Substitutions at the interface between a nanobody and a Bacteroidota HPt domain-containing protein

The surface covered by the nanobody was a largely helical face of an HPt domain-containing protein from Bacteroidota, where exposed hydrophobic side chains lay among charged and polar ones. Every structure and binding outcome described here was computed, and none was measured.

The target sequence, possibly a single domain of the protein, was: MKQPIQLDELLERVSGNIEFINLMMDTFYNSCEERLSTMEREFEAHNYDELADRAHQLKGIVGNLSIKEAVGILKKLHEEARLKNDKQIKKLLLKLRQSIDKAHQFYLTDPIFKK

The starting nanobody (VHH) sequence was: QVQLQESGGGLVQAGGSLRLSCAASERTFRFQVIGWFRQGPGKEREFAAAIIISNGKTYYADSVKGRFTISRDNDKNTVYLQMNSLKPDDTAVYYCAALDPGLDIYRQVPQNADYWGQGTQVTVSS

Predicted complex (target, then binder):
């Protein structure tokens, strides 16, 4: 079964400090909708350079959280934005939302994050 | 200009209490997270406690949970750390820090003077 958050990598990165993981996750998800909506507005406005830059920045953030599926989606989104490939960009933005939401639900429900 | 200033440290007997304050400029208090970190003798800096300013949610390291309480006073742009039942192992320099959403957390923690106070010494004698 594929985990939405790669726990072994994340736990090693923070030396097993679950409360610090929870701080990082809560901080990210507090701003997550604004980040995703901005990317969608940039796509709709044909602001491809801004979209590509934001995808690159977000890739770093979700990589720190070990949300590996979203890292891959953001890498492809960066590439397709540079090519101005509207059909693929739209598809990837939808996949990105789904991937980040799946990781969010895993975070909210998996017992390892509860104290 | 971003400034954080810790106060309230000192020498205290084991079992005692201290209350640390982290006073922030209004610009710094606009950050979403204020946290306390500590560095004991010969040890690396470690997380102790944090609070999300917008909703008041708190986070504690296992070593201080139940003994330390973090709180905020928005009118004074100040975050407090109430430390009860102090132990000699709590001896450390305590630093407050501000985090900005969207910044790489590694860039916020080490070496960035704009996000750290100068520290306040807490010494707990046996």
């Amino acid at each position: 079964m594929k985990q939405p958050i790669q726990l072994d990598e994340l736990l090693e990165r923070v030396s097993g400090n679950i409360e610090f993981i929870n701080l990082m996750m809560d901080t990210f998800y507090n701003s997550c909708e604004e980040r995703l909506s901005t990317m969608e507005r940039e796509f709709e406005a044909h602001n491809y350079d801004e979209l590509a830059d934001r995808a690159h920045q977000l890739k770093g953030i979700v990589g720190n959280l070990s949300i590996k599926e979203a890292v891959g989606i953001l890498k492809k989104l960066h590439e397709e934005a540079r090519l101005k490939n509207d059909k693929q960009i739209k598809k990837l933005l939808l996949k990105l939302r789904q991937s980040i939401d799946k990781a969010h639900q895993f975070y909210l429900t998996d017992p390892i994050f509860k104290k | 200009q971003v400034q954080l200033q810790e106060s309230g440290g000192g020498l205290v007997q084991a079992g005692g209490s201290l209350r640390l304050s982290c006073a922030a400029s209004e610009r710094t208090f606009r950050f979403q997270v204020i946290g306390w970190f500590r560095q004991g003798p010969g040890k690396e800096r470690e997380f102790a406690a944090a609070i999300i300013i917008s909703n008041g949610k708190t986070y504690y390291a296992d070593s201080v949970k139940g003994r330390f309480t973090i709180s905020r006073d928005n009118d004074k742009n100040t975050v407090y750390l109430q430390m009860n039942s102090l132990k000699p192992d709590d001896t450390a320099v305590y630093y407050c820090a501000a985090l900005d959403p969207g910044l790489d957390i590694y860039r916020q923690v080490p070496q960035n003077a704009d996000y750290w106070g100068q520290g306040t010494q807490v010494t707990v004698s046996s």

Residues were numbered sequentially along each chain, without an antibody scheme. In the starting model, binder Val33 (CDR1) and Ala50 (CDR2) rested against target Leu23. Also in CDR2, Tyr59 lay across target Asn22, Leu23 and Asp26 and hydrogen-bonded to Asp26, which formed a salt bridge with binder Lys57. In the framework, Phe47 met target Phe20, and the Tyr60 backbone hydrogen-bonded to target Glu19. From CDR3, Ile105 contacted target Phe20 and Met24, and Tyr106 contacted target Arg13. Each mutant was compared with the reference, the best design up to that point.

As a variant of the starting reference, the Q32H/Y59N/I105Y mutant was predicted to be a far weaker binder. It could not be placed reliably on the target, so its contacts were unknown. Binder Gln32 in CDR1 had only grazed target Asn30, whereas Tyr59 and Ile105 had been well engaged. Asparagine may have been too short to replace the ring at 59, or tyrosine too bulky at 105, but these effects could not be separated.

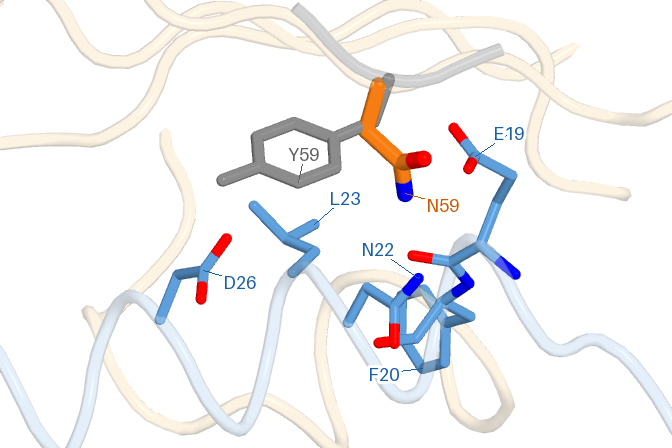
Y59N, overlaid on the earlier pose near target Glu19, Asn22, Leu23 and Asp26, with the old side chain gray, the new one orange and target residues blue. Each close-up shows one of several predicted models, with close polar atoms joined by dashes; the text goes by what most predictions agree on, which may be fewer bonds.

What A50M and Y59T did, according to the prediction, was reduce binding sharply. Again no dependable complex emerged. Both original CDR2 residues had touched target Leu23, so a long methionine and a short threonine plausibly spoiled the fit around it from two sides.

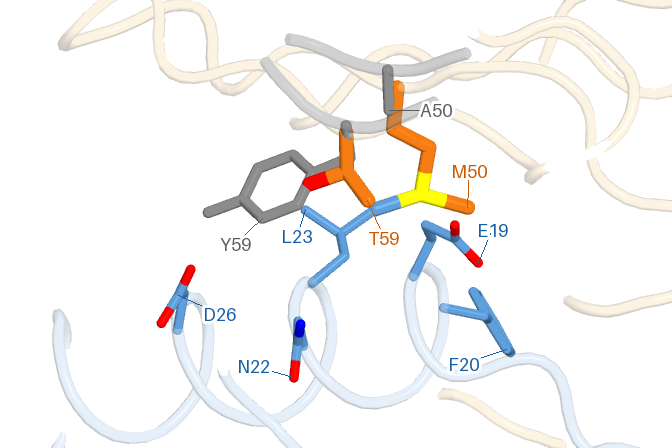
Y59T and A50M beside target Glu19, Phe20, Asn22, Leu23 and Asp26.

Following D104I, I105L and Y106V in CDR3, the nanobody was expected to bind about as strongly as before, and the reference was kept. Binder position 104 still only brushed target Asn64, and Leu105 preserved the contacts of its isomer with target Phe20 and Met24. Val106 gave up the contact with target Arg13, suggesting that it contributed little in this design.

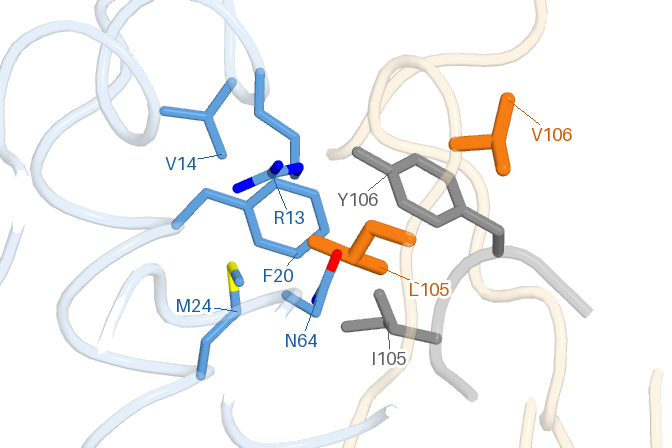
I105L and Y106V with target Arg13, Val14, Phe20, Met24 and Asn64.

When Y59M and P101R were introduced, the computed verdict for binding was severe impairment, with no trustworthy placement on the target. Methionine offered hydrophobic bulk but lacked the ring and hydroxyl that binder Tyr59 had presented to the target helix. Pro101 in CDR3 had been in marginal contact with target Thr27 and Arg35, so an arginine there may also have brought like charges together.

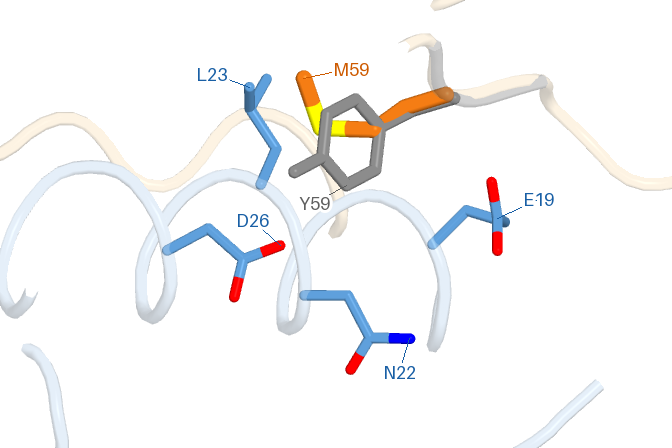
Y59M, overlaid on the earlier pose, with target Glu19, Asn22, Leu23 and Asp26.

With G102L and V109F in place in CDR3, the binder was predicted to outperform the reference. Gly102 had merely skirted target Arg35 and Ile61, but Leu102 nestled against target Met24, Thr27, Phe28 and Ile61, and its backbone hydrogen-bonded to target Asn64. Phe109 reached target Phe20, where valine had made no lasting contact. Elsewhere, binder Leu99 gained target Phe20 and binder Pro101 gained target Leu23 and Met24, while binder Ala50 and Ile105 drew away from Leu23 and Met24, respectively. Burial of more hydrophobic surface probably explained the gain, although neither substitution was tested alone. This mutant became the reference.

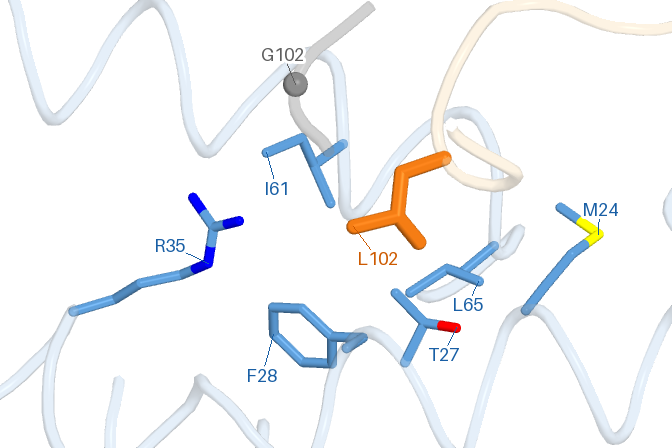
G102L, with the old binder overlaid on the new pose, among target Met24, Thr27, Phe28, Arg35, Ile61 and Leu65.

As a variant of the new reference, the N55S/Y59F/I105L mutant was a weaker binder in the model. Phe59 lay against target Glu19, Asn22, Leu23 and Asp26 but, lacking a hydroxyl, lost the hydrogen bond to Asp26. Position 55 in CDR2 stayed at the fringe of target Asn30, and Leu105 reached target Arg13 and Asn64 where isoleucine had become disengaged. Binder Ala50 regained target Leu23, and binder Leu99 lost target Phe20. The missing hydrogen bond was a plausible cost that the added contacts did not repay.

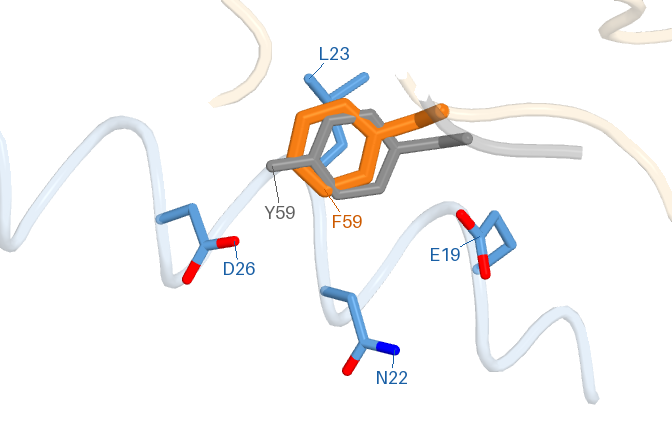
Y59F beside target Glu19, Asn22, Leu23 and Asp26.

The predicted effect of N55S and Y59G was to reduce binding greatly, and no credible binding orientation was found. Because Ser55 had been compatible with a defined complex in the preceding mutant, suspicion fell on glycine, which left no side chain to cover target Asn22, Leu23 and Asp26.

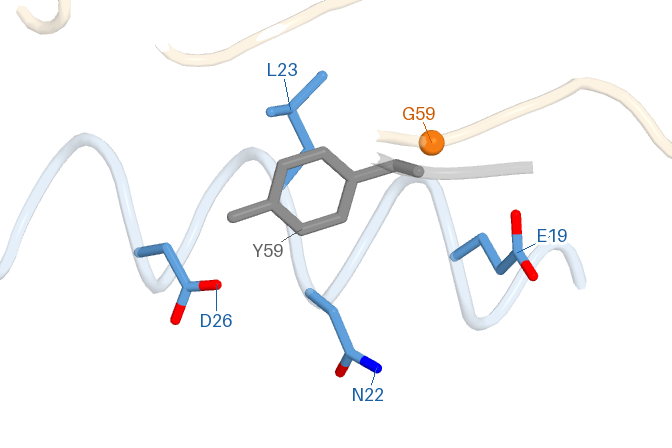
Y59G with target Glu19, Asn22, Leu23 and Asp26.

Following Y59F, D104L and Y106F, the nanobody was computed to bind more weakly. Phe59 again kept the ring contacts without the hydrogen bond to target Asp26. Binder position 104 remained off the target, while Phe106 settled against target Val14 and Ser15, where tyrosine had only skimmed Arg13. Binder Ala50 and Leu102 picked up target Leu23 and Leu65, respectively, and binder Pro101 lost target Met24. A second decline with different accompanying substitutions strengthened the inference that the Tyr59 hydroxyl mattered.

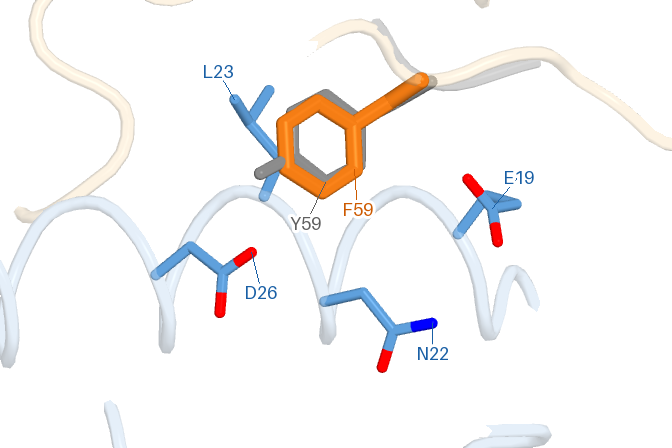
Y59F in this mutant, near target Glu19, Asn22, Leu23 and Asp26.

When A50P and F109R were introduced, the verdict was a large impairment of predicted binding. Pro50 pressed on target Leu23, which alanine had only grazed, but Arg109 found no stable partner in place of target Phe20. Binder Leu99 also lost Phe20, and binder Pro101 lost target Met24. New contacts from binder Phe47, Leu102 and Ile105 to target Glu19, Leu65 and Met24, respectively, did not compensate. A charged side chain probably suited the Phe20 surface poorly, and proline may have strained the strand leading into CDR2.

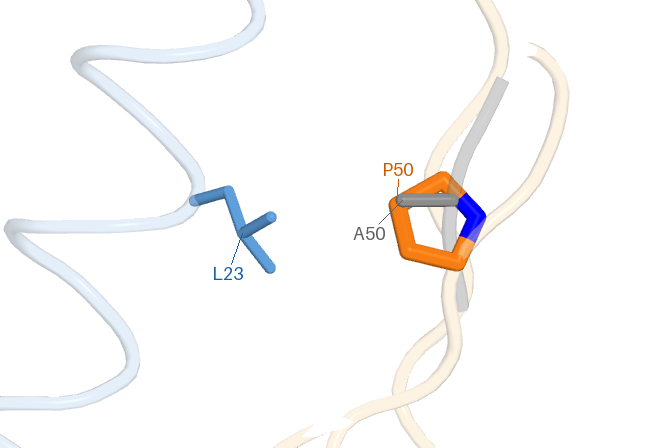
A50P beside target Leu23.

With Y59S and Y106E in place, the binder fell far short of the reference in predicted binding, and its position on the target was unresolved. Serine retained a hydroxyl at 59 but presumably could neither cover target Leu23 nor reach Asp26 as tyrosine had. Binder Tyr106 had lain near target Arg13, but any attraction between that residue and the new glutamate was evidently insufficient.

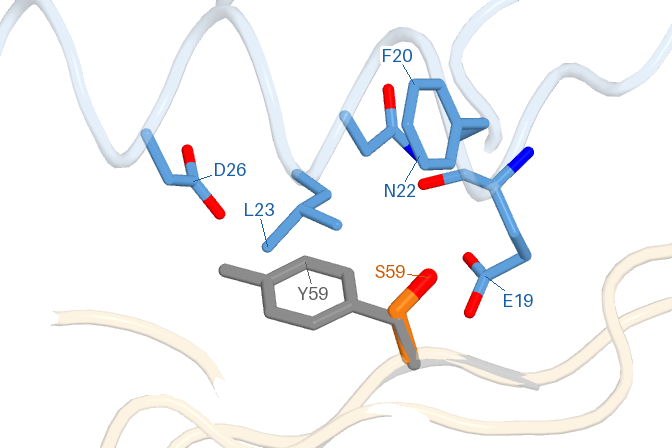
Y59S, overlaid on the earlier pose, with target Glu19, Phe20, Asn22, Leu23 and Asp26.

As a variant of the reference, the Q32E/D104S/N112A mutant was predicted to be a stronger binder. Glu32 in CDR1 sat against target Thr27, which glutamine had touched only lightly. CDR3 positions 104 and 112 made no persistent target contact before or after. This small change in contacts did not clearly explain the gain, and no single substitution could be credited. All three were carried into the new reference.

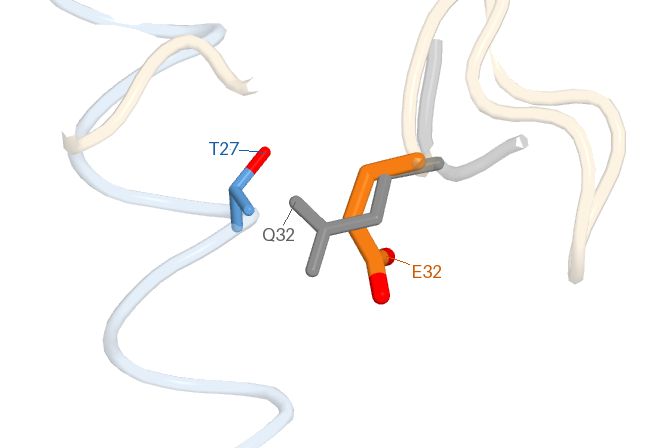
Q32E beside target Thr27.

What Y59I, L99I and Y106E did was cut predicted binding steeply, leaving no reliable model of the complex. In the reference, binder Leu99 in CDR3 now only brushed target Phe20, but Tyr106 lay against target Val14 and Phe20, hydrophobic neighbours unlikely to favor glutamate. Branched, nonpolar isoleucine at 59 could supply neither a flat ring nor a hydrogen bond to target Asp26.

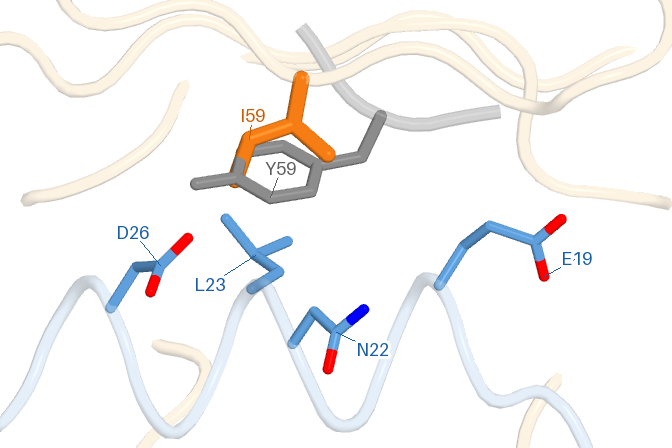
Y59I with target Glu19, Asn22, Leu23 and Asp26.

Following I105P and R107G in CDR3, the nanobody was expected to bind about as well as before, and the reference was unchanged. Binder Arg107 had leaned on target Arg13 and hydrogen-bonded to target Ser15, and glycine did neither. Pro105 reached Arg13 where isoleucine had made no steady contact. Either the arginine contributed little or the proline offset its loss.

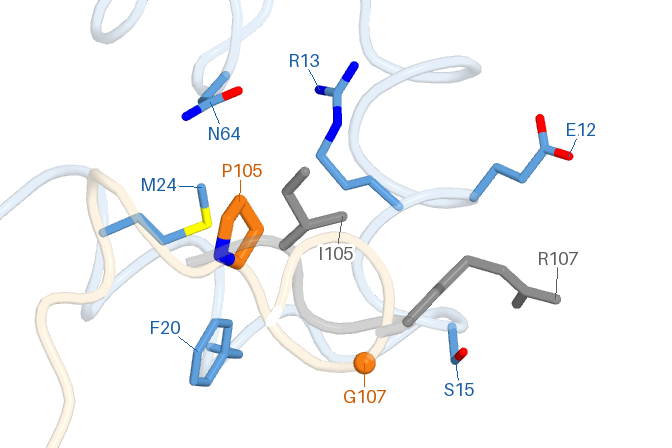
R107G and I105P with target Glu12, Arg13, Ser15, Phe20, Met24 and Asn64.

When A50L, P101R and L102A were introduced, the computed result was a severe impairment of binding, without a well-defined complex. Binder Pro101 had fitted against target Leu23, Met24 and Thr27, and Leu102 against target Met24, Thr27, Phe28 and Ile61. Arginine would bring charge to this mostly nonpolar patch, and alanine would leave much of it uncovered. Leucine at 50 may also have crowded target Leu23, which alanine had just reached.

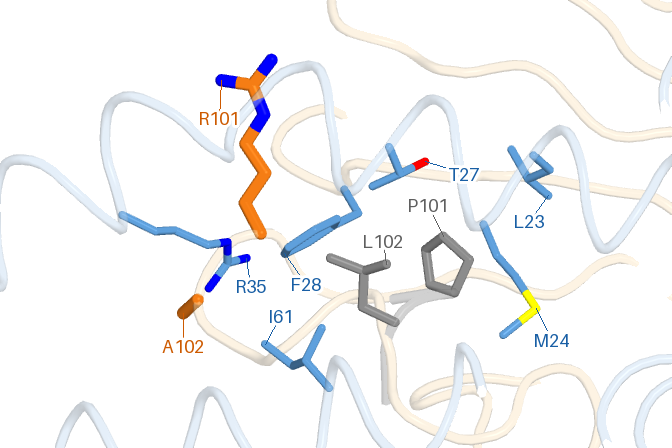
L102A and P101R, overlaid on the earlier pose, among target Leu23, Met24, Thr27, Phe28, Arg35 and Ile61.

With Y59R, S104D and R107S in place, the binder was predicted to underperform the reference. Arg59 formed salt bridges with target Glu19 and Asp26, kept contact with Asn22 and Leu23, and hydrogen-bonded to the target's Tyr107. In the framework, Phe37 gained target Phe20 and Phe47 gained target Asn17 and Leu23, but the Tyr60 backbone lost its hydrogen bond to Glu19. Binder Ser107 retained only a glancing contact with target Arg13, and position 104 stayed clear of the target. The lost hydrogen bonds or the restored Asp104 may have outweighed the salt bridges, but the contacts did not settle the cause.

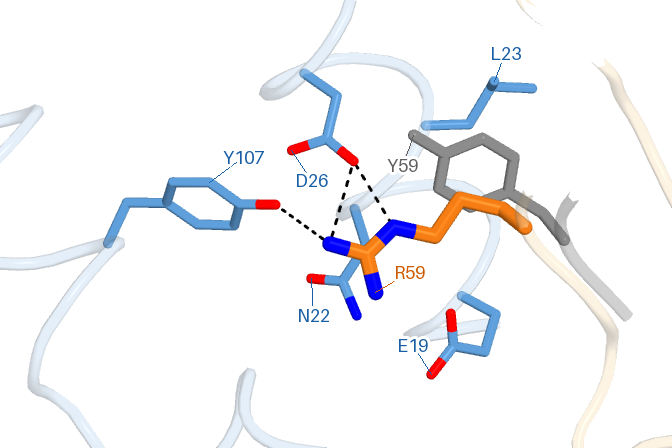
Y59R with target Glu19, Asn22, Leu23, Asp26 and Tyr107.

As a variant of the reference, the K57R/L102Y mutant was modelled as a much weaker binder. Arg57 preserved the salt bridge to target Asp26. Tyr102 kept target Ile61 and the backbone hydrogen bond to Asn64 but lost Met24, Thr27 and Phe28. Binder Pro101 also parted from target Leu23, and binder Arg107 lost its hydrogen bond to target Ser15. The likelier cause was that a large, rigid ring with a polar tip could not fit where leucine had.

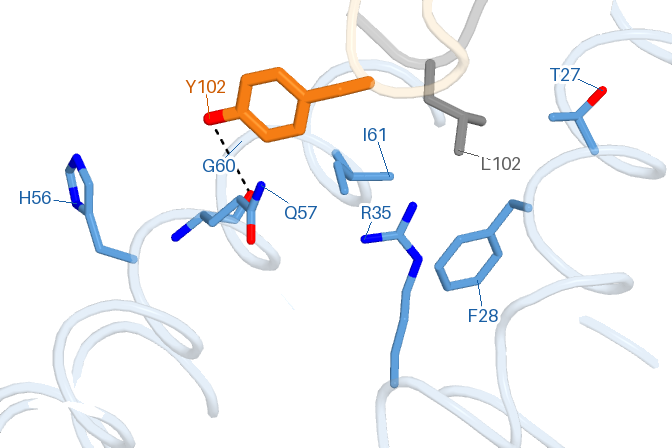
L102Y among target Thr27, Phe28, Arg35, His56, Gln57, Gly60 and Ile61.

What F29L and R107G did was leave predicted binding essentially as it was, and neither was carried forward. Position 29 in CDR1 made no sustained target contact with either side chain. Gly107 lost the hydrogen bond to target Ser15 and scarcely reached Arg13. With no proline at 105 to compensate this time, the result suggested that binder Arg107 was dispensable.

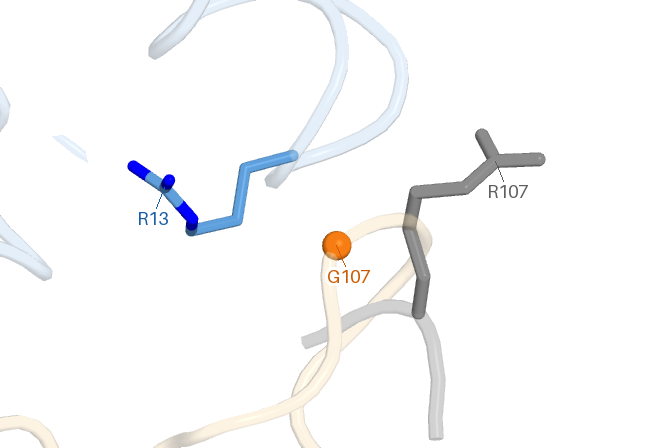
R107G, with the old binder overlaid on the new pose, beside target Arg13.

The best design overall carried Q32E, G102L, D104S, V109F and N112A. It was predicted to bind far better than the starting nanobody, with moderate confidence in the modelled interface. Its sequence was: QVQLQESGGGLVQAGGSLRLSCAASERTFRFEVIGWFRQGPGKEREFAAAIIISNGKTYYADSVKGRFTISRDNDKNTVYLQMNSLKPDDTAVYYCAALDPLLSIYRQFPQAADYWGQGTQVTVSS

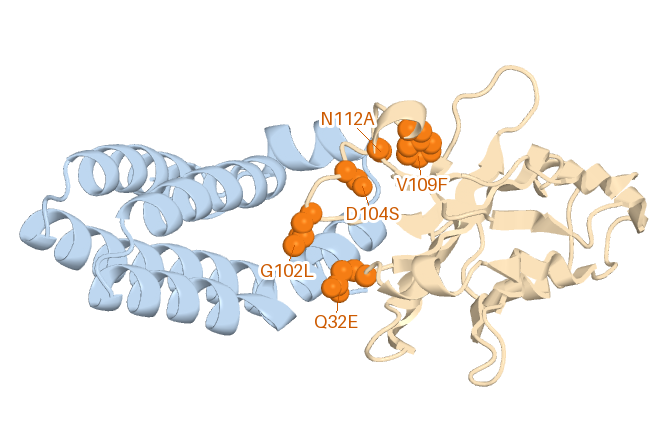
The whole final complex, with the target pale blue, the binder pale orange and side chains that differ from the start as orange spheres.

The predictions favored a binder that covered the target's hydrophobic helical face from both CDR2 and CDR3, although every positional preference was inferred from combined substitutions. In CDR2 they favored tyrosine at 59, with its ring over target Asn22 and Leu23 and its hydroxyl bonded to Asp26, alongside a positive side chain at 57. In CDR3 they favored proline at 101 and a medium-sized aliphatic residue, leucine, at 102 against target Met24, Thr27, Phe28 and Ile61. Phenylalanine was preferred at 109, though its contact with target Phe20 was not among the steady ones in the final model. Around these positions, binder Val33 and Ile52 covered target Leu23, Phe47 and Tyr106 covered target Phe20, Glu32 met target Thr27, and Lys65 and the Tyr60 backbone held target Glu19. Binder positions 29, 105 and 107 appeared tolerant of some change. The predictions argued against replacing Tyr59, with phenylalanine and arginine accompanying smaller losses than small or aliphatic residues. They also disfavored alanine or tyrosine at 102, arginine at 101 or 109, and bulkier residues or proline at 50.